A proline lies on a strand of the target, a bacterial PilZ domain-containing protein, amid a patch of nonpolar side chains bordered by lysines and glutamines. The binder modelled against this site is a 66-residue minibinder. All structures and binding outcomes here come from computation, and none has been measured.

Target sequence: MGKMDRTLIFVDSKYYRGNCRRIQDRYEVKGPVKLNYNEEDQMVKLSNLSRGGCRLIANHHCRPQANIHLTFLIPSQINQKQLQVQSPILARVVRSHQTPHDNYIINIQFRGALLNNHGVDELIGRNLDKKLVDYRV

Starting binder: EPFPDYLATDDIARKFSQILEEIMDNLFGKMTKKDGNRSWELMIKAARDNSQDAIKEMEEIQAKYQ

At the start, binder Met24 and Phe28, on helix 1, flank target Lys45. On helix 2, binder Trp40 covers the proline, target Pro32, while binder Lys33 forms a salt bridge with target Glu40. Each mutant is compared with the parent sequence, meaning the best design so far, and its mutations carry forward only if it ranks higher.

Is Gly36Pro/Ile44Val bad news for predicted binding? Yes, very bad news. Both positions lie on helix 2, where Gly36 grazes target Met43 and Ile44 rests against target Leu73, Leu83 and Val85. The mutant cannot be placed reliably on the target. Proline may distort the helix, and valine offers less nonpolar surface, but their effects cannot be separated here.

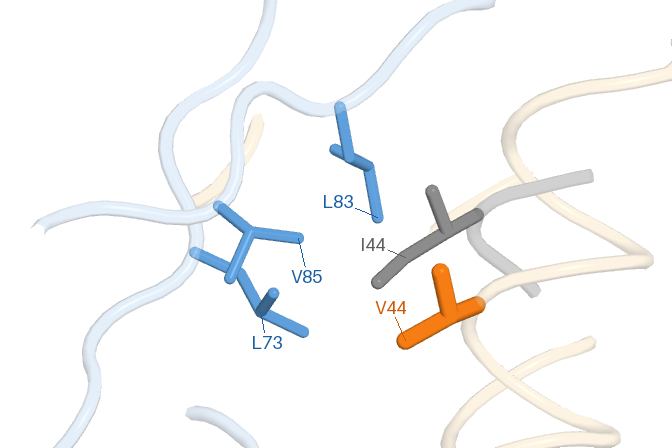
Ile44Val is shown with the old side chain in gray, the new one in orange, and target Leu73, Leu83 and Val85 in blue. Here and below, any dashes link polar atoms that lie close in one sampled model; some don't hold up in repeat predictions, and the text doesn't count them.

By the best estimate, does Met43Tyr in the binder strengthen, weaken or preserve binding? It weakens it, by this prediction. The methionine, on helix 2, leans on target Pro32, whereas tyrosine yields no dependable model of the complex. A rigid ring may fit poorly where a flexible chain can adjust.

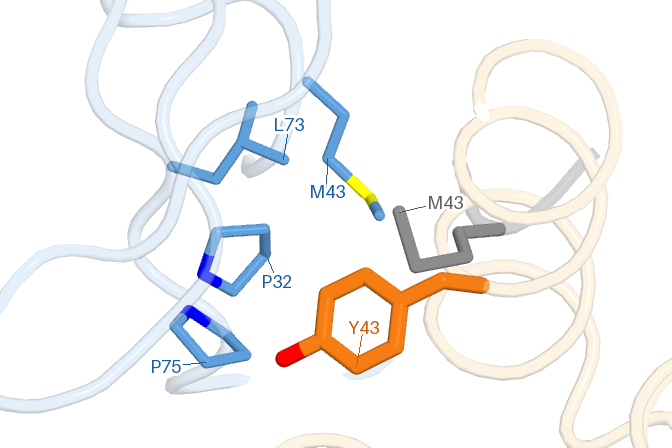
Binder Met43Tyr appears beside target Pro32, Met43, Leu73 and Pro75.

Is the Trp40Val mutant expected to bind the target worse? Yes, far worse. Tryptophan spreads from helix 2 across target Pro32, Val33, Lys34, Met43, Thr71 and Leu73, and with valine the binder's position becomes uncertain. Valine is also nonpolar, but it is probably too small to cover so broad a patch.

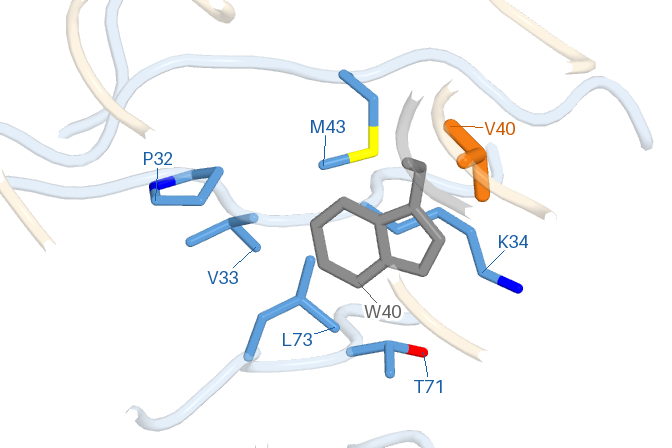
Trp40Val is drawn among target Pro32, Val33, Lys34, Met43, Thr71 and Leu73.

Does Met24Ala/Ile44Gly tend to improve or spoil modelled binding? It spoils it badly. Met24 reaches from helix 1 to target Gly31, Pro32 and Lys45, while Ile44 meets the nonpolar cluster around target Leu83. No convincing arrangement emerges for the mutant. Trimming both side chains probably removes packing from both helices, and glycine may also loosen helix 2.

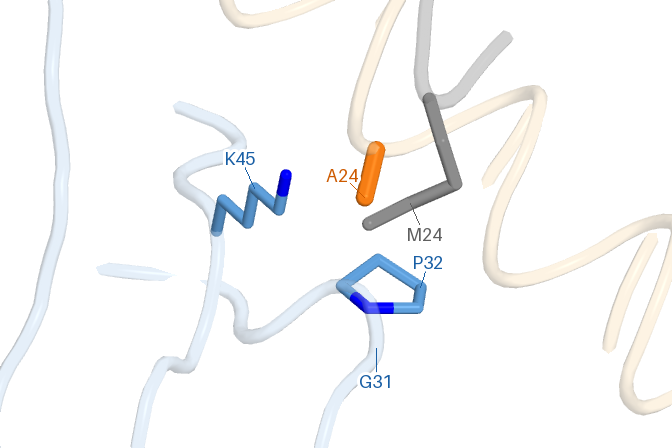
Met24Ala is shown with target Gly31, Pro32 and Lys45.

If Leu7Tyr/Leu27Arg were made, would predicted binding suffer? Yes, it would. Neither Leu7, on the binder's N-terminal strand, nor Leu27, on helix 1, touches the target consistently, and the mutant has no well-defined placement. The contacts do not explain this loss.

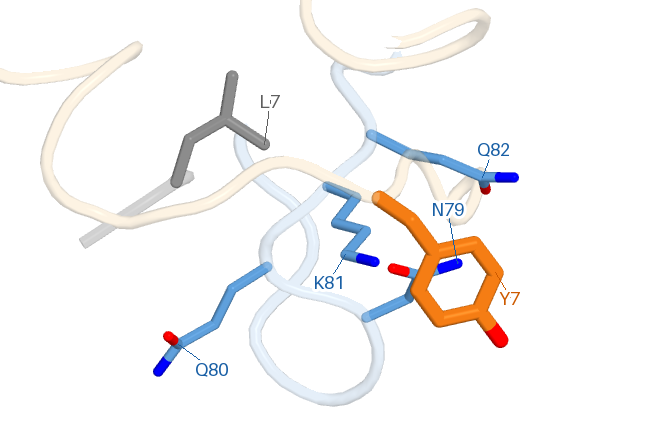
Leu7Tyr is overlaid on the parent's pose near target Asn79, Gln80, Lys81 and Gln82.

What happens to computed affinity when Met24Gly is introduced? It falls. Glycine has no side chain to offer target Gly31, Pro32 and Lys45, and the model no longer settles on a trustworthy complex. This single mutation suggests that Met24 matters in its own right, through its packing, its support of helix 1, or both.

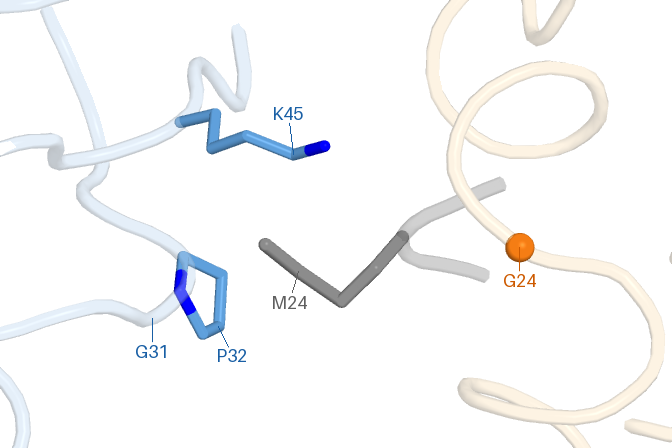
Met24Gly is overlaid on the parent's pose beside target Gly31, Pro32 and Lys45.

Is Ala8Met bad news for modelled binding? No, it is very good news. Alanine, in the loop after the binder's strand, makes no lasting contact, whereas methionine lies against target Lys81 and shares a backbone hydrogen bond with it. The binder shifts, pairing the backbones of its Pro4 and Tyr6 with target Val85 and Leu83, respectively. Binder Asp10 gains a salt bridge to target Lys81, although binder Met43 leaves target Pro32. The long side chain plausibly anchors the loop so that the two strands can pair edge to edge. This mutant becomes the parent sequence.

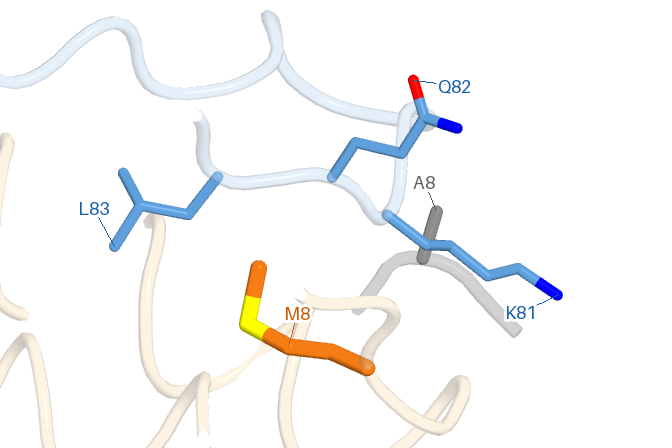
Ala8Met is shown with target Lys81, Gln82 and Leu83, with the old binder laid onto the new pose.

Is Phe3Asn/Asp5Thr predicted to strengthen, weaken or preserve binding? It strengthens it, by this estimate. In the N-terminal loop, Phe3 rests against target Gln86, His118 and Gly119, while asparagine stays beside Gln86 and hydrogen-bonds to it and to target Ser87. On the strand, Thr5 replaces aspartate's hydrogen bond to target Gln82 with packing. The backbone of binder Pro2 also bonds to target Ser87. This polar stretch may suit small polar partners, though neither mutation is tested alone. Both join the parent sequence.

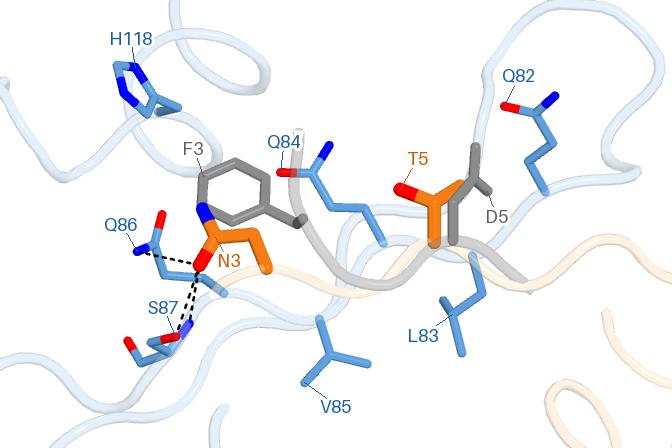
Phe3Asn/Asp5Thr appears alongside target Gln82 through Ser87 and His118.

Is the Met8Ile/Trp40Ile mutant predicted to bind worse? Yes, much worse. Ile8 keeps the backbone bond and packing with target Lys81 but loses methionine's contact with target Gln82. Ile40 still meets target Val33, Lys34 and Leu73, yet no longer reaches target Pro32, Met43 or Thr71. The reduced coverage fits the Trp40Val result, although either mutation could contribute.

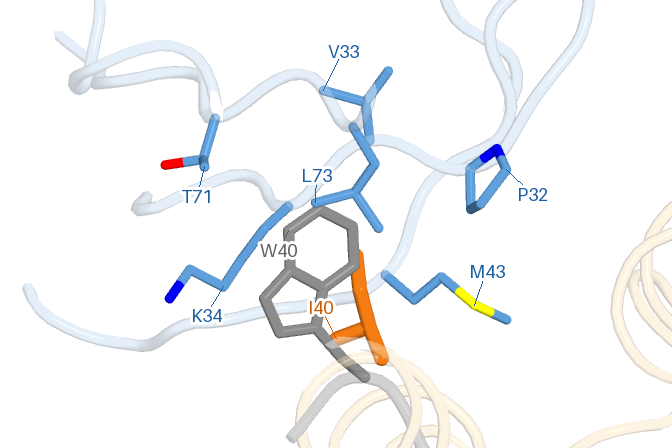
Trp40Ile is drawn with target Pro32, Val33, Lys34, Met43, Thr71 and Leu73.

Does Met8Ser tend to improve or spoil predicted binding? It spoils it severely. Serine keeps neither the backbone bond to target Lys81 nor the packing against Lys81 and Gln82. The binder moves, and its Pro2 and Asn3 lose hydrogen bonds to target Ser87. A short polar side chain seems unable to hold this loop, with effects that extend along the N-terminal segment.

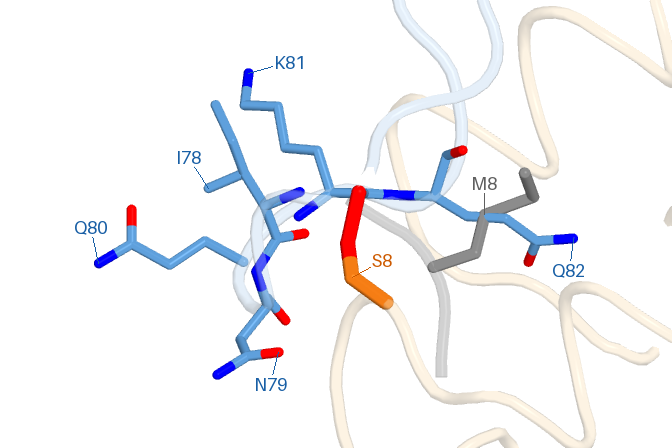
Met8Ser is shown near target Ile78 through Gln82, with the old binder laid onto the new pose.

If Lys33Arg were made, would modelled binding suffer? No, it would hold about steady. Either residue, on helix 2, forms a salt bridge with target Glu40 and lies against target Gln42. Arginine adds a hydrogen bond to Gln42 without evident benefit, so the parent sequence keeps lysine.

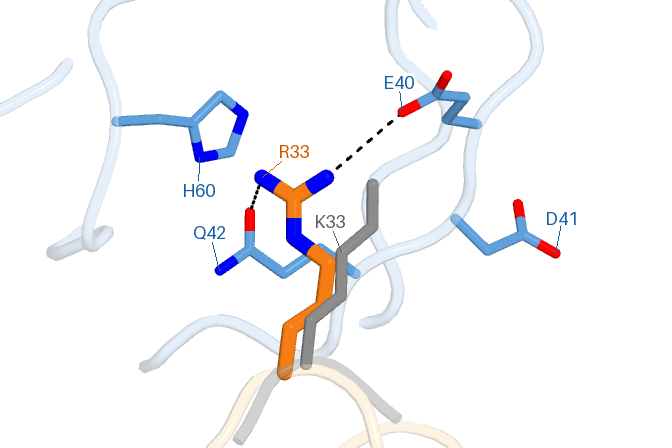
Lys33Arg appears with target Glu40, Asp41, Gln42 and His60.

What happens to predicted affinity when Asn3Asp/Phe16Leu is introduced? It stays about level. Aspartate, similar in shape to asparagine, retains the hydrogen bonds to target Gln86 and Ser87. On helix 1, leucine gives up the contact that Phe16 makes with target Leu83. Either both mutations are mild or their effects offset each other, and neither is kept.

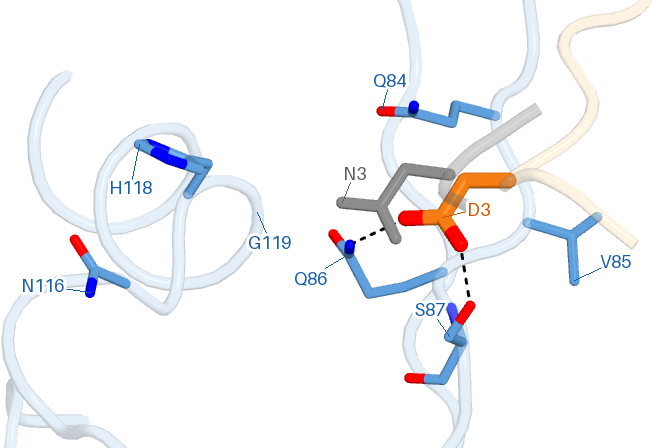
Asn3Asp is drawn with nearby target residues, including Gln84, Val85, Gln86 and Ser87.

Is Pro4Val/Leu7Pro bad news for computed binding? No, it is good news. On the binder's strand, Val4 retains the backbone bond to target Val85 but not proline's packing there, and Pro7 only brushes target Lys81 and Gln82, where leucine rests against Lys81. Binder Asn3 trades a hydrogen bond with target Ser87 for one with target Gln84, and the backbone of binder Glu1 bonds to Ser87. Since the mutated side chains add no packing, the gain may come from backbone shape: valine favors strands, and proline could stiffen the approach to Met8. Both mutations enter the parent sequence.

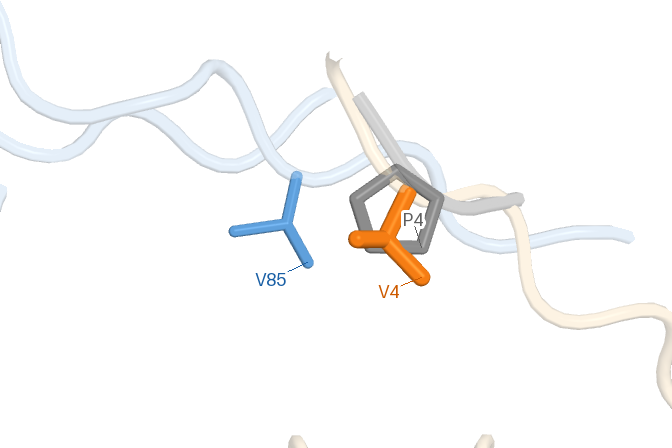
Pro4Val is shown beside target Val85.

By the best estimate, does Glu1Arg/Met8Glu strengthen, weaken or preserve binding? It is predicted to weaken it greatly. Arg1, at the chain's tip, lacks the backbone bond to target Ser87, and Glu8 keeps none of methionine's contacts with target Lys81, Gln82 and Leu83. The binder shifts, and its Asn3 loses hydrogen bonds. The resemblance to Met8Ser points toward position 8, without clearing Glu1Arg.

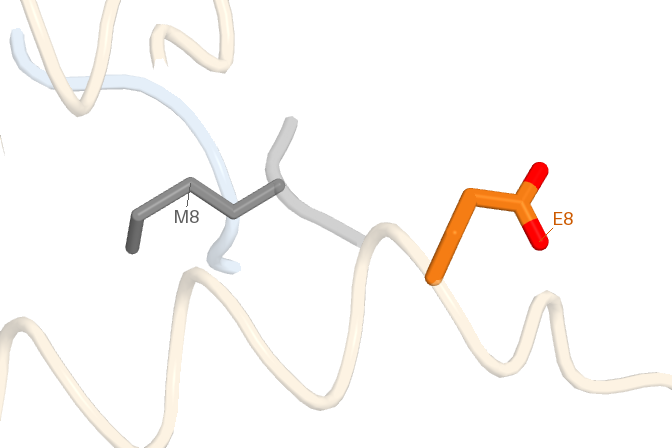
Met8Glu is shown with the old binder laid onto the new pose.

Is the Trp40Phe mutant expected to bind worse? No, about equally. Phenylalanine touches the same target residues as tryptophan, including Pro32, Met43 and Leu73, and binder Glu41 gains a salt bridge to target Lys34. A broad aromatic face appears to be what this patch needs, and the smaller ring suffices. The parent sequence retains tryptophan.

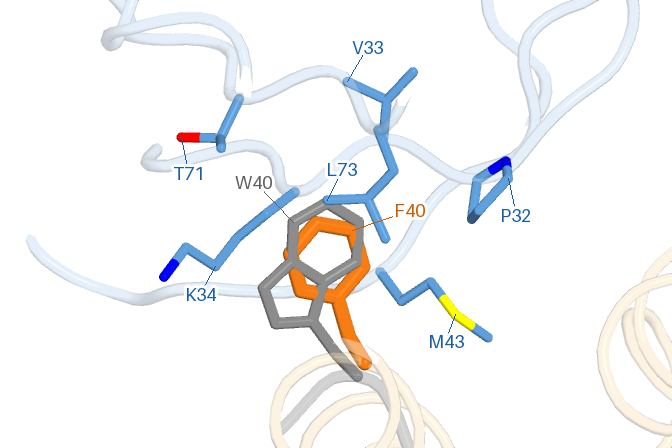
Trp40Phe appears among target Pro32, Val33, Lys34, Met43, Thr71 and Leu73.

Does Tyr6Phe/Lys33His tend to improve or spoil modelled binding? It seems to do neither. Like tyrosine, Phe6 pairs its backbone with target Leu83 and leans on target Val85, so the hydroxyl looks dispensable. His33 stays against target Gln42 but loses the salt bridge to target Glu40, suggesting that this charge pair contributes little. The parent sequence is unchanged.

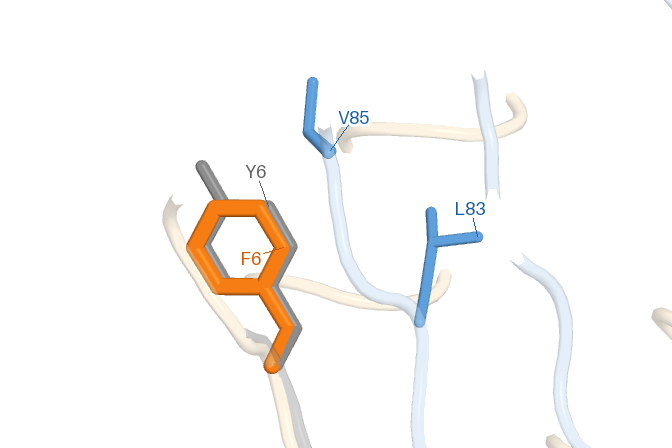
Tyr6Phe is drawn with target Leu83 and Val85.

If Phe28Tyr/Lys33Arg were made, would computed binding suffer? No, it would remain much the same. On helix 1, tyrosine keeps phenylalanine's contacts with target Met43, Val44 and Lys45, loses target Ile57, and adds a hydrogen bond to the backbone of target Met43. Arg33 preserves the salt bridge to target Glu40. Either ring seems acceptable at position 28, and neither mutation carries forward.

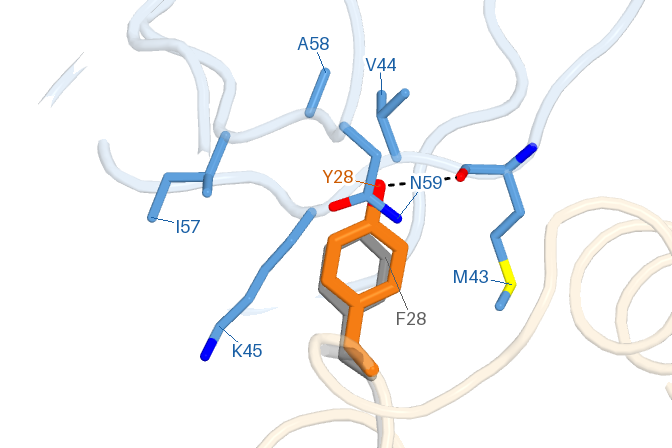
Phe28Tyr is shown with nearby target residues, including Met43, Val44, Lys45 and Ile57.

What happens to expected affinity when Tyr6Asp/Met8Trp is introduced? It falls sharply. In the parent sequence, Tyr6 and Met8 pair their backbones with target Leu83 and Lys81, but neither replacement stays in contact, and the binder changes position. Aspartate is a poor strand former and a poor partner for target Val85, while tryptophan may be too bulky for the loop. Either could be responsible.

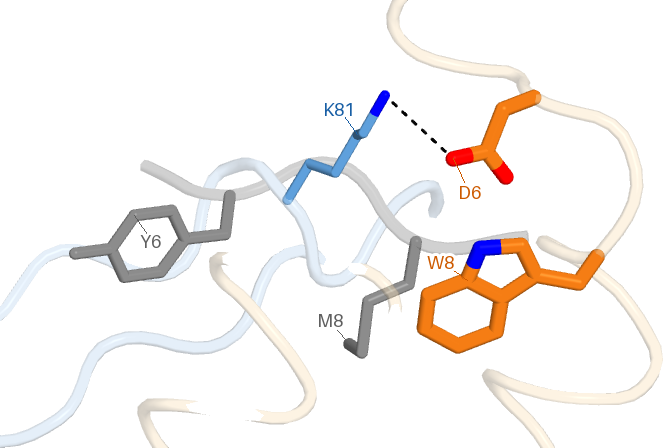
Tyr6Asp/Met8Trp appears near target Lys81, with the old binder laid onto the new pose.

Is Trp40Asp bad news for predicted binding? Yes, very bad news. Aspartate touches target Gln42 and Met43 and hydrogen-bonds to the latter's backbone, but it abandons target Pro32, Val33, Lys34, Thr71 and Leu73. A small charged group apparently cannot replace an aromatic ring over this largely nonpolar surface.

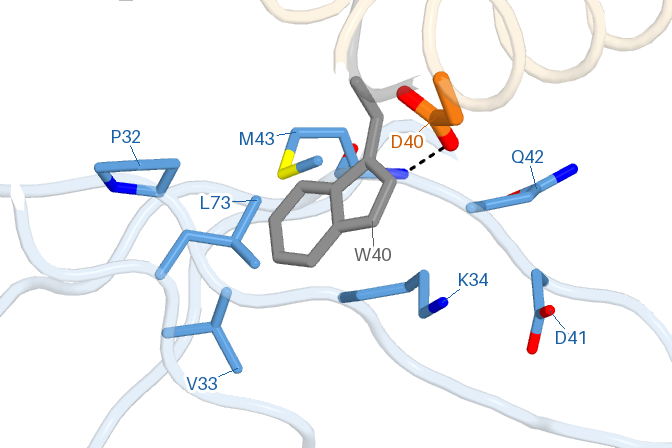
Trp40Asp is drawn with target Pro32, Val33, Lys34, Asp41, Gln42, Met43 and Leu73.

The best design overall carries Phe3Asn/Pro4Val/Asp5Thr/Leu7Pro/Ala8Met and is predicted to bind far better than the starting binder.

Final binder: EPNVTYPMTDDIARKFSQILEEIMDNLFGKMTKKDGNRSWELMIKAARDNSQDAIKEMEEIQAKYQ

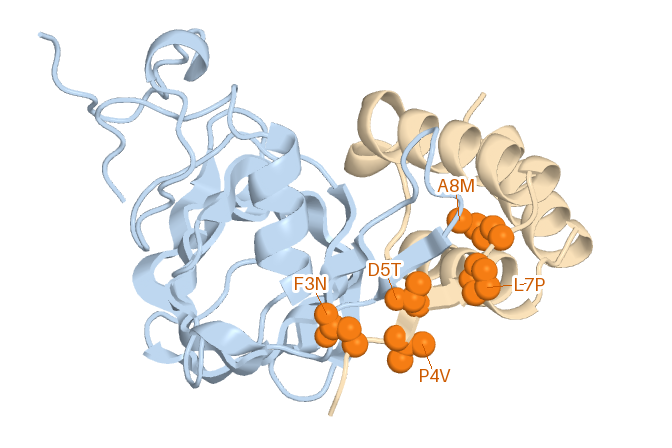
The final complex shows the target in pale blue and the binder in pale orange, with side chains that differ from the start as orange spheres.

The predictions favor a binder that engages two parts of this target. Its helices should cover the patch around target Pro32, with tryptophan or phenylalanine at binder position 40, methionine at 24 and 43, and phenylalanine or tyrosine at 28. Its N-terminal segment should pair backbone to backbone with target Lys81, Leu83 and Val85. There the models favor methionine at binder position 8, an aromatic ring at 6, and asparagine or aspartate at 3 to meet target Gln86 and Ser87. Binder Val4, Thr5 and Pro7 are favored too, though their support, like that for positions 3, 6 and 28, comes only from paired mutations. Binder position 33 is tolerant, accepting lysine, arginine or histidine.

The predictions disfavor small or charged residues at binder position 40, alanine or serine at 8, glycine at 24 and tyrosine at 43. Paired mutations also counsel, less firmly, against glutamate or tryptophan at 8, aspartate at 6, proline within helix 2 and a shortened side chain at 44. An added hydrogen bond alone is no assurance of better predicted binding, especially when it comes at the cost of nonpolar coverage.